Student: The target is a STAS domain-containing protein from Nocardia: MSTHFAAYPAGRPADRDGPEHGERVDLSTMPGARIIQFAVSHPRGDVTLIVVAGEIDLCTAPRLRDMLLRAYGSRVSTMVVDLSPVTFFAAAGLTTLIEAQAAAEQAAGRMVLITTVRCVDRVIEITGLSTTFRRVGSLAAALAETATGCEAGV

The starting binder is: SEEEIRRKLEEIAKKFAGKRMSAEDAKKEILEALEDIKKEKGVLVDIEENEPGTQILVIGENFLVDFRLAPLEGGMAEIQVNPLMLFLRRRRRR

Co-folded model of the target and the binder:
Amino acid sequence: MSTHFAAYPAGRPADRDGPEHGERVDLSTMPGARIIQFAVSHPRGDVTLIVVAGEIDLCTAPRLRDMLLRAYGSRVSTMVVDLSPVTFFAAAGLTTLIEAQAAAEQAAGRMVLITTVRCVDRVIEITGLSTTFRRVGSLAAALAETATGCEAGV
Amino acid sequence: SEEEIRRKLEEIAKKFAGKRMSAEDAKKEILEALEDIKKEKGVLVDIEENEPGTQILVIGENFLVDFRLAPLEGGMAEIQVNPLMLFLRRRRRR
């Protein structure tokens, strides 16, 4: 198993400005800096898997939103978002997932969440959103679900 | 009334958003400010203590507010408040 995540810190654009240490360095100077990281892969031609690691809060949610909203603009019919490596999940994460779900539906695509950790499960459940998202417990389950739906290679 | 609860939550959010204070004081003061709201029917106040900070959720039938006490050095925290989110996600009533 290779855990090569592309680091995507909230204050570090791939190019930016800054070179400068950007003024976004505020997260990098705090104890326990809040970093969100993504690993993107295509386990099947019609599926994009996005693995999200780190903390999802008001500061990092814009990076998550940008990542998820860009995914539905491709030829991919299913986006699988694996939240298993998430260590903190704030309400901004819910807002982002609701927006991404709506965007997927508008593009006639599908978003499936892998939710295996308490910090994510708790927030989704206590807010009454358990059935709003299509949730599964593993990548294997996500792939099986999409294969039996209408993603059987057509 | 629900409108009154939302107005009160907005006032509390404005009072604390961005404020820096000890994490323990922040938790105490936010919970004290929520005392009346927490007694309202259909409102749940949930607290989760996490390594990256304390999370206080205020959940009603059609709203959510999230207060995060983001840790700083020396036991201090910066209070992050996610905006009041309005939604109708509780389809089943008790």
């Amino acid at each position: 198993m290779s855990t090569h995540f592309a680091a995507y810190p909230a204050g570090r654009p791939a190019d930016r400005d800054g070179p400068e240490h950007g003024e976004r360095v505020d997260l990098s100077t705090m104890p326990g800096a809040r970093i969100i990281q993504f690993a993107v892969s295509h386990p099947r031609g019609d599926v994009t898997l996005i693995v999200v690691a780190g903390e999802i809060d008001l500061c990092t949610a814009p990076r998550l939103r940008d990542m998820l909203l860009r995914a539905y603009g491709s030829r991919v019919s299913t986006m699988v978002v694996d939240l298993s490596p998430v260590t903190f999940f704030a309400a901004a994460g819910l807002t982002t997932l609701i927006e991404a779900q709506a965007a997927a539906e508008q593009a006639a695509g599908r978003m499936v969440l892998i939710t295996t950790v308490r910090c994510v499960d708790r927030v989704i459940e206590i807010t009454g959103l358990s059935t709003t998202f299509r949730r599964v417990g593993s990548l294997a389950a996500a792939l099986a679900e999409t294969a039996t739906g209408c993603e059987a290679g057509v | 009334s629900e409108e009154e609860i939302r107005r009160k939550l907005e006032e509390i959010a404005k009072k604390f958003a961005g404020k820096r204070m000890s994490a323990e004081d922040a938790k105490k003061e936010i919970l004290e400010a929520l005392e009346d709201i927490k007694k309202e029917k259909g409102v749940l106040v949930d607290i989760e203590e996490n390594e990256p900070g304390t999370q206080i959720l205020v959940i009603g039938e059609n709203f959510l507010v999230d207060f995060r006490l983001a840790p700083l050095e020396g036991g201090m925290a910066e209070i992050q408040v996610n905006p009041l989110m309005l939604f109708l996600r509780r389809r089943r009533r008790r």

Tutor: All structures and outcomes here are computer predictions, with binding judged from a model's interface score rather than measured.

Student: What happens with Gln55Tyr, Leu57Phe and Ile59Phe in the binder?

Tutor: Predicted binding is much weaker. In the starting binder's third strand, Gln55 lies against target Phe88 and hydrogen-bonds to the Phe89 backbone, while Leu57 grazes target Val123 and Ile126, and Ile59 rests on Ile126. Three aromatic rings may crowd this surface, but the variant cannot be placed reliably, so the cause is uncertain.

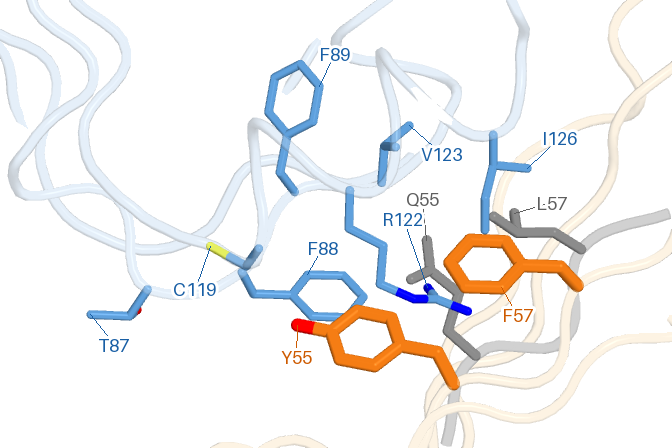
Gln55Tyr and Leu57Phe near target Phe88, Phe89 and Ile126, with old side chains gray, new ones orange and target residues blue. Dashes in these pictures mark polar contacts in a single prediction; the text goes by what most predictions agree on, which may be fewer bonds.

Student: And Asp66Glu, Arg89Leu and Arg92Tyr?

Tutor: This variant is superior by the score and becomes the parent sequence. On the fourth strand, Glu66 keeps the aspartate's contacts with target Ala90 and Ala91, including the hydrogen bond to the Ala91 backbone. In the binder's tail, Leu89 has no lasting contact, but Tyr92 reaches target Ile98 and Thr132, which Arg92 did not. Binder Gln55 also gains a hydrogen bond to target Arg122. The added packing may help, though no substitution is isolated.

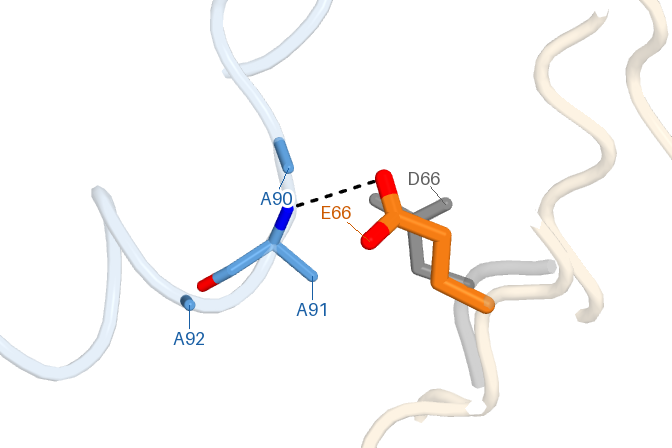
Asp66Glu beside target Ala90, Ala91 and Ala92.

Student: What about Ile59Tyr with Arg93Met?

Tutor: Predicted affinity is lower. Tyr59 still meets target Ile126, and Met93 in the tail only brushes target Thr132, as the arginine did. Binder Tyr92 loses Thr132, which may contribute.

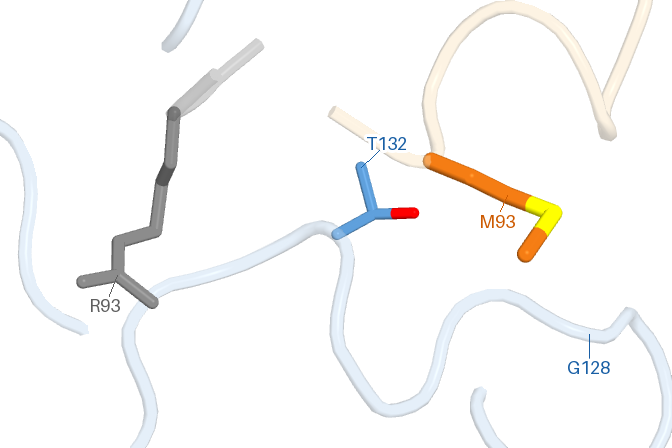
Arg93Met near target Gly128 and Thr132, with the old binder laid onto the new pose.

Student: And Arg93Glu alone?

Tutor: It is predicted to weaken binding. The side chain trades a faint contact with target Thr132 for equally faint ones with Gly128 and Leu129. These hardly explain the loss, though the charge reversal might matter.

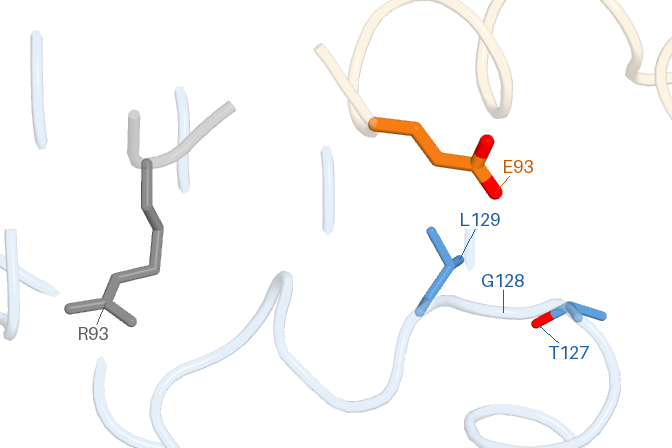
Arg93Glu near target Thr127, Gly128 and Leu129, with the old binder laid onto the new pose.

Student: How does Glu48Val with Arg93Met fare?

Tutor: It is far inferior by the score, and its placement is uncertain. Glu48, on the binder's second strand, forms salt bridges with target Arg118 and Arg122. Valine cannot, which plausibly costs more than changing the peripheral Arg93.

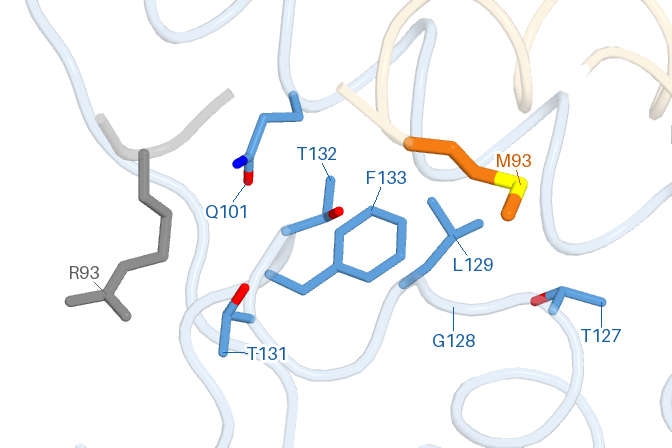
Arg93Met near target Gly128 and Thr132, with the variant laid onto the parent's pose.

Student: What of Glu48Arg, Phe87Leu and Arg93Ala?

Tutor: Predicted binding is much weaker, again without a dependable pose. Binder Phe87 and Arg93 have little contact to lose. Arg48 would put a positive charge against target Arg118 and Arg122, so repulsion in place of attraction is the likeliest explanation.

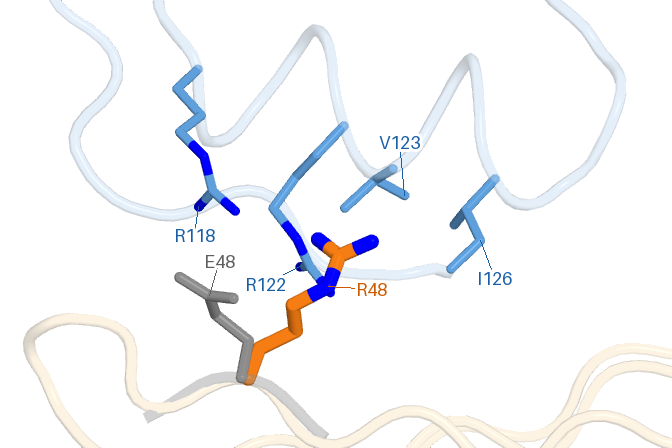
Glu48Arg near target Arg118 and Arg122, with the variant laid onto the parent's pose.

Student: And Leu57Gln with Arg93Met?

Tutor: Predicted affinity is far lower. Binder Leu57 only skims target Arg122 and Ile126, whereas Gln57 hydrogen-bonds to Arg122, and Met93 now settles against target Thr132. However, binder Leu64 loses target Thr127, and Tyr92 loses Thr132. Leucine may support the binder's sheet in a way that a new hydrogen bond cannot replace.

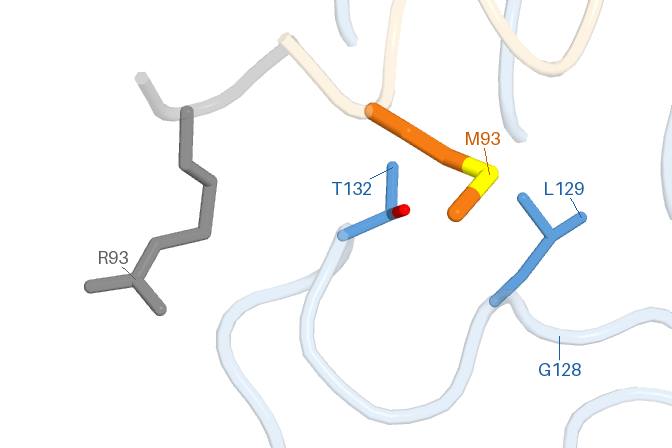
Arg93Met near target Leu129 and Thr132, with the old binder laid onto the new pose.

Student: What do Arg68Trp and Arg94Asn do?

Tutor: They are predicted to strengthen binding, and both join the parent sequence. On the fourth strand, Arg68 formed salt bridges with target Glu55 and Asp57 and touched Phe88. Trp68 gives up the bridges but lies against Asp57 and Phe88, hydrogen-bonding to Asp57. Binder Gln80 gains hydrogen bonds to target Asp57 and the Leu58 backbone. Asn94 meets target Phe133 and Arg134, where Arg94 merely grazed Thr131.

These gains seem to outweigh contacts lost by binder Leu64 and Tyr92. Tryptophan's broad ring and NH donor suit a site both aromatic and acidic, but the two substitutions cannot be separated.

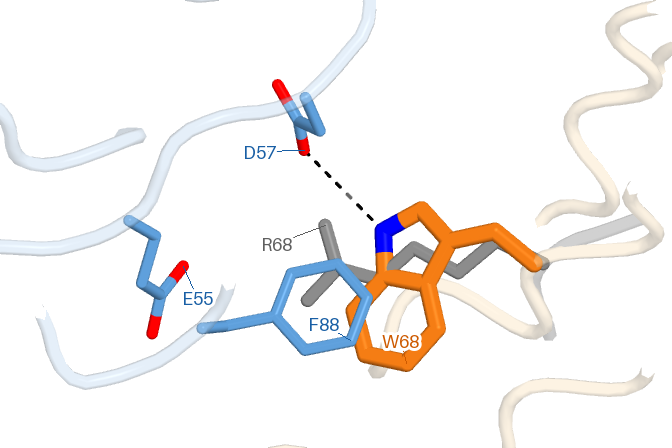
Arg68Trp beside target Glu55, Asp57 and Phe88.

Student: How about Glu48Phe, Gln55Tyr and Tyr92Asp?

Tutor: The variant is far inferior by the score, with no trustworthy pose. It removes the acid facing target Arg118 and Arg122, the amide linking target Phe89 and Arg122, and the ring now resting on target Ile98 and Ala102. Any of these losses could matter.

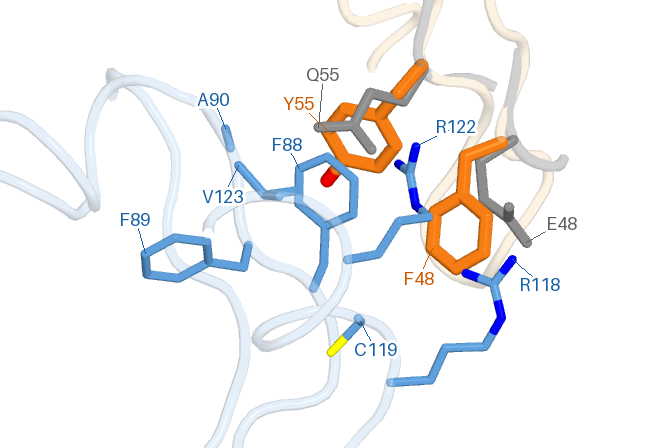
Gln55Tyr and Glu48Phe near target Phe88, Arg118 and Arg122, with the variant laid onto the parent's pose.

Student: And Ile59Phe with Trp68Phe?

Tutor: Predicted binding is much weaker. Phe68 touches target Arg34 and Phe88 but has no donor for Asp57, and binder Gln80 loses Asp57 too. Phe59 keeps target Ile126, while binder Leu44 loses it, perhaps displaced by the larger ring. Both patches may suffer.

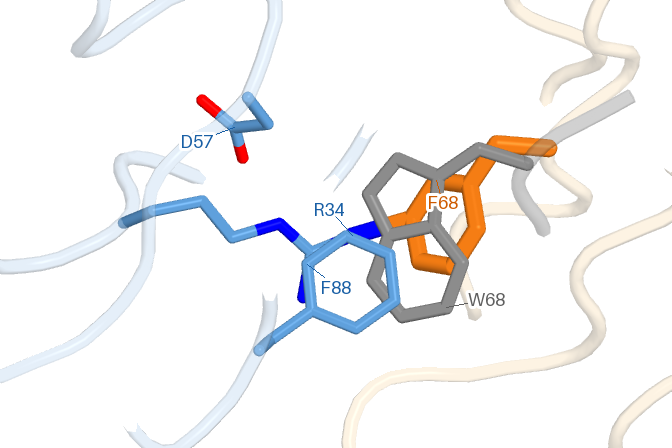
Trp68Phe beside target Arg34, Asp57 and Phe88.

Student: What if Trp68Phe comes with Ala70Leu and Leu84Phe?

Tutor: Predicted affinity is lower. Phe68 keeps target Phe88, but it and binder Gln80 again lose Asp57, suggesting that an aromatic ring alone is not enough. Leu70, like the alanine, hardly reaches target Arg34, and Phe84 on the fifth strand gives up the leucine's contact with target Ala91.

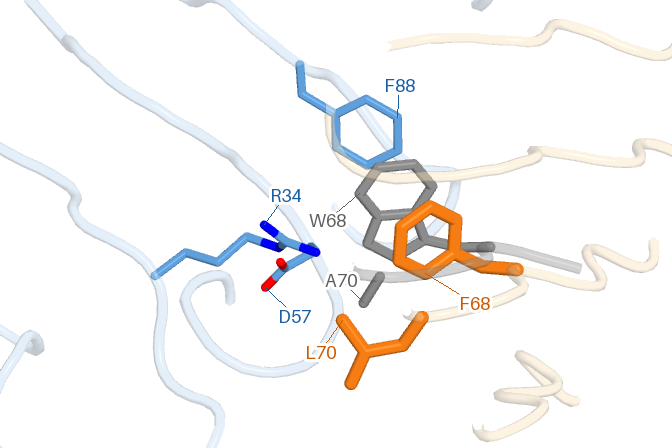
Trp68Phe and Ala70Leu near target Arg34, Asp57 and Phe88.

Student: What about Pro71His, Glu73Pro and Leu89Phe?

Tutor: They are predicted to weaken binding greatly. Binder positions 71 and 73 lose their slight contacts with target Arg34 and Pro31. Leu89 by now touches target Ile98 and Leu129, but Phe89 keeps only Leu129. The binder shifts, taking Trp68 off target Asp57 and Pro52 off target Phe88. Moving a proline within the fourth strand may alter its shape.

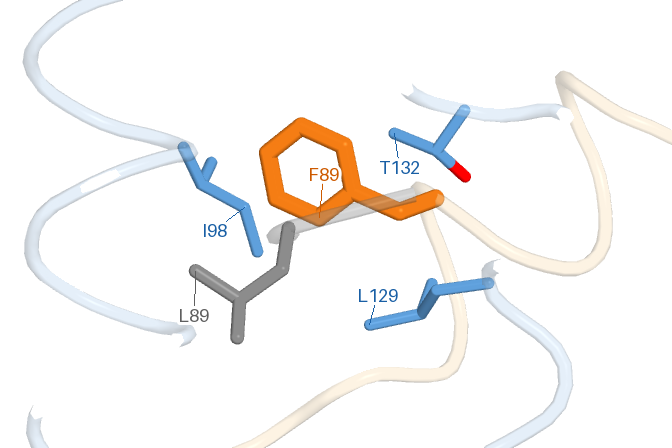
Leu89Phe near target Ile98, Leu129 and Thr132, with the old binder laid onto the new pose.

Student: And Gln55Arg, Leu84Phe and Tyr92Ile?

Tutor: Predicted binding is far weaker, and no pose is convincing. Binder Gln55 accepts a hydrogen bond from target Arg122, which an arginine would probably repel instead. The other substitutions alter the side chains meeting target Ala91 and Ile98, so the cause remains open.

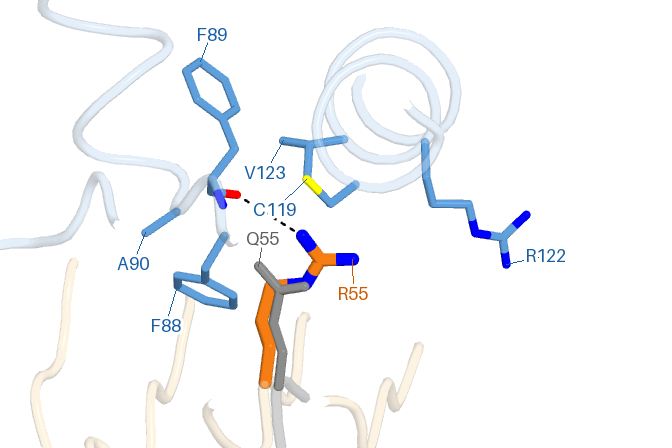
Gln55Arg near target Phe88, Phe89 and Arg122.

Student: How do Asp46Tyr, Trp68Arg and Asn94Gln fare?

Tutor: Together they are far inferior by the score. On the second strand, Tyr46 keeps target Ile126 but replaces the salt bridge to Arg122 with a hydrogen bond. Arg68 regains its bridges to target Glu55 and Asp57, yet binder Gln80 loses Asp57, Gln55 loses target Arg122, and Gln94 lets go of target Phe133 and Arg134. The restored bridges and some extra packing by binder Ile59 and Leu64 apparently cannot compensate.

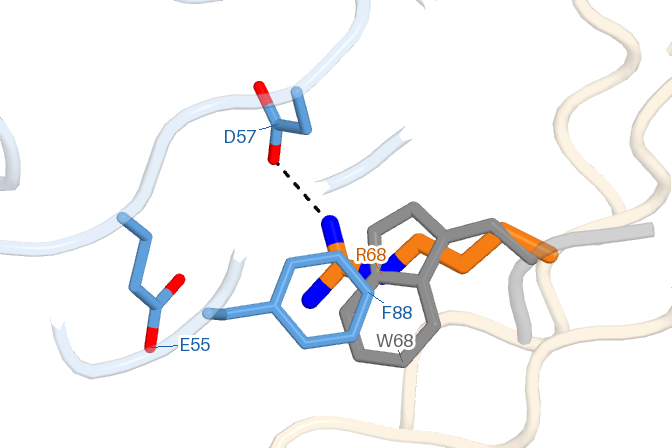
Trp68Arg beside target Glu55, Asp57 and Phe88.

Student: And Ala70Lys?

Tutor: Predicted affinity is higher, and the substitution is kept. Ala70, on the fourth strand, scarcely reached target Arg34, whereas Lys70 forms a salt bridge with target Asp57. As the only substitution, it earns the credit, even though binder Tyr92 loses target Ala102. The long, positive side chain probably supplies the charge pairing that left with Arg68, while the tryptophan stays in place.

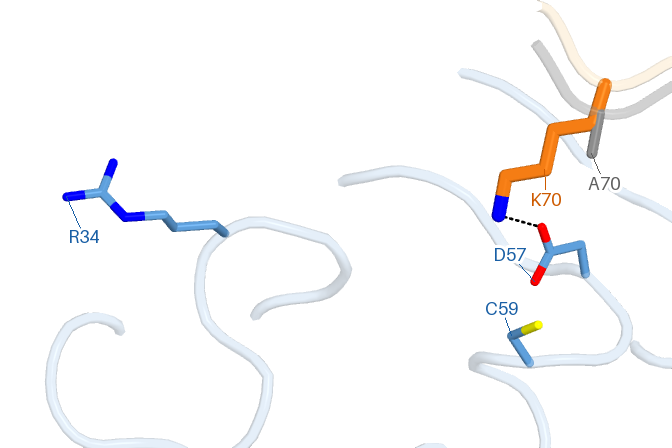
Ala70Lys near target Arg34, Asp57 and Cys59.

Student: Which design is best overall?

Tutor: The one carrying Asp66Glu, Arg68Trp, Ala70Lys, Arg89Leu, Arg92Tyr and Arg94Asn. Its predicted binding is much stronger than the starting binder's, and its interface is modelled with confidence: SEEEIRRKLEEIAKKFAGKRMSAEDAKKEILEALEDIKKEKGVLVDIEENEPGTQILVIGENFLVEFWLKPLEGGMAEIQVNPLMLFLLRRYRN

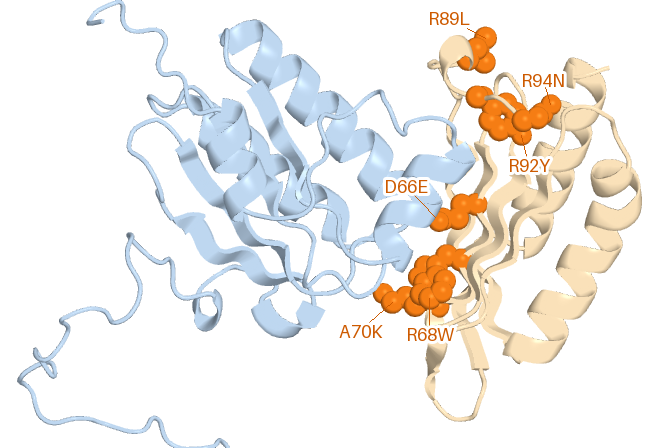
The final complex, with the target pale blue, the binder pale orange and side chains that differ from the start as orange spheres.

Student: So what does this target want from a binder?

Tutor: The predictions favor a sheet that answers two oppositely charged patches. Target Arg118 and Arg122 call for acids, Glu48 and Asp46, with the neutral amide of Gln55 linking Arg122 to the target's Phe89 backbone. Around target Asp57, they favor Lys70 for charge, Gln80 for hydrogen bonds and Trp68 to cover both Asp57 and Phe88.

Elsewhere, aliphatic binder residues Leu44, Ile59 and Leu64 meet target Ile126 and Thr127, and Glu66 hydrogen-bonds to the target's Ala91 backbone. Binder Pro52 rests on target Phe88, Asn82 on Leu58 and Phe87 on Ile98.

The predictions argue against losing the acid at binder position 46 or 48, replacing Gln55 or Leu57, putting aromatics at 59, using phenylalanine at 68 or making 93 acidic. Only the last is tested alone, so the others are inferences from combined substitutions.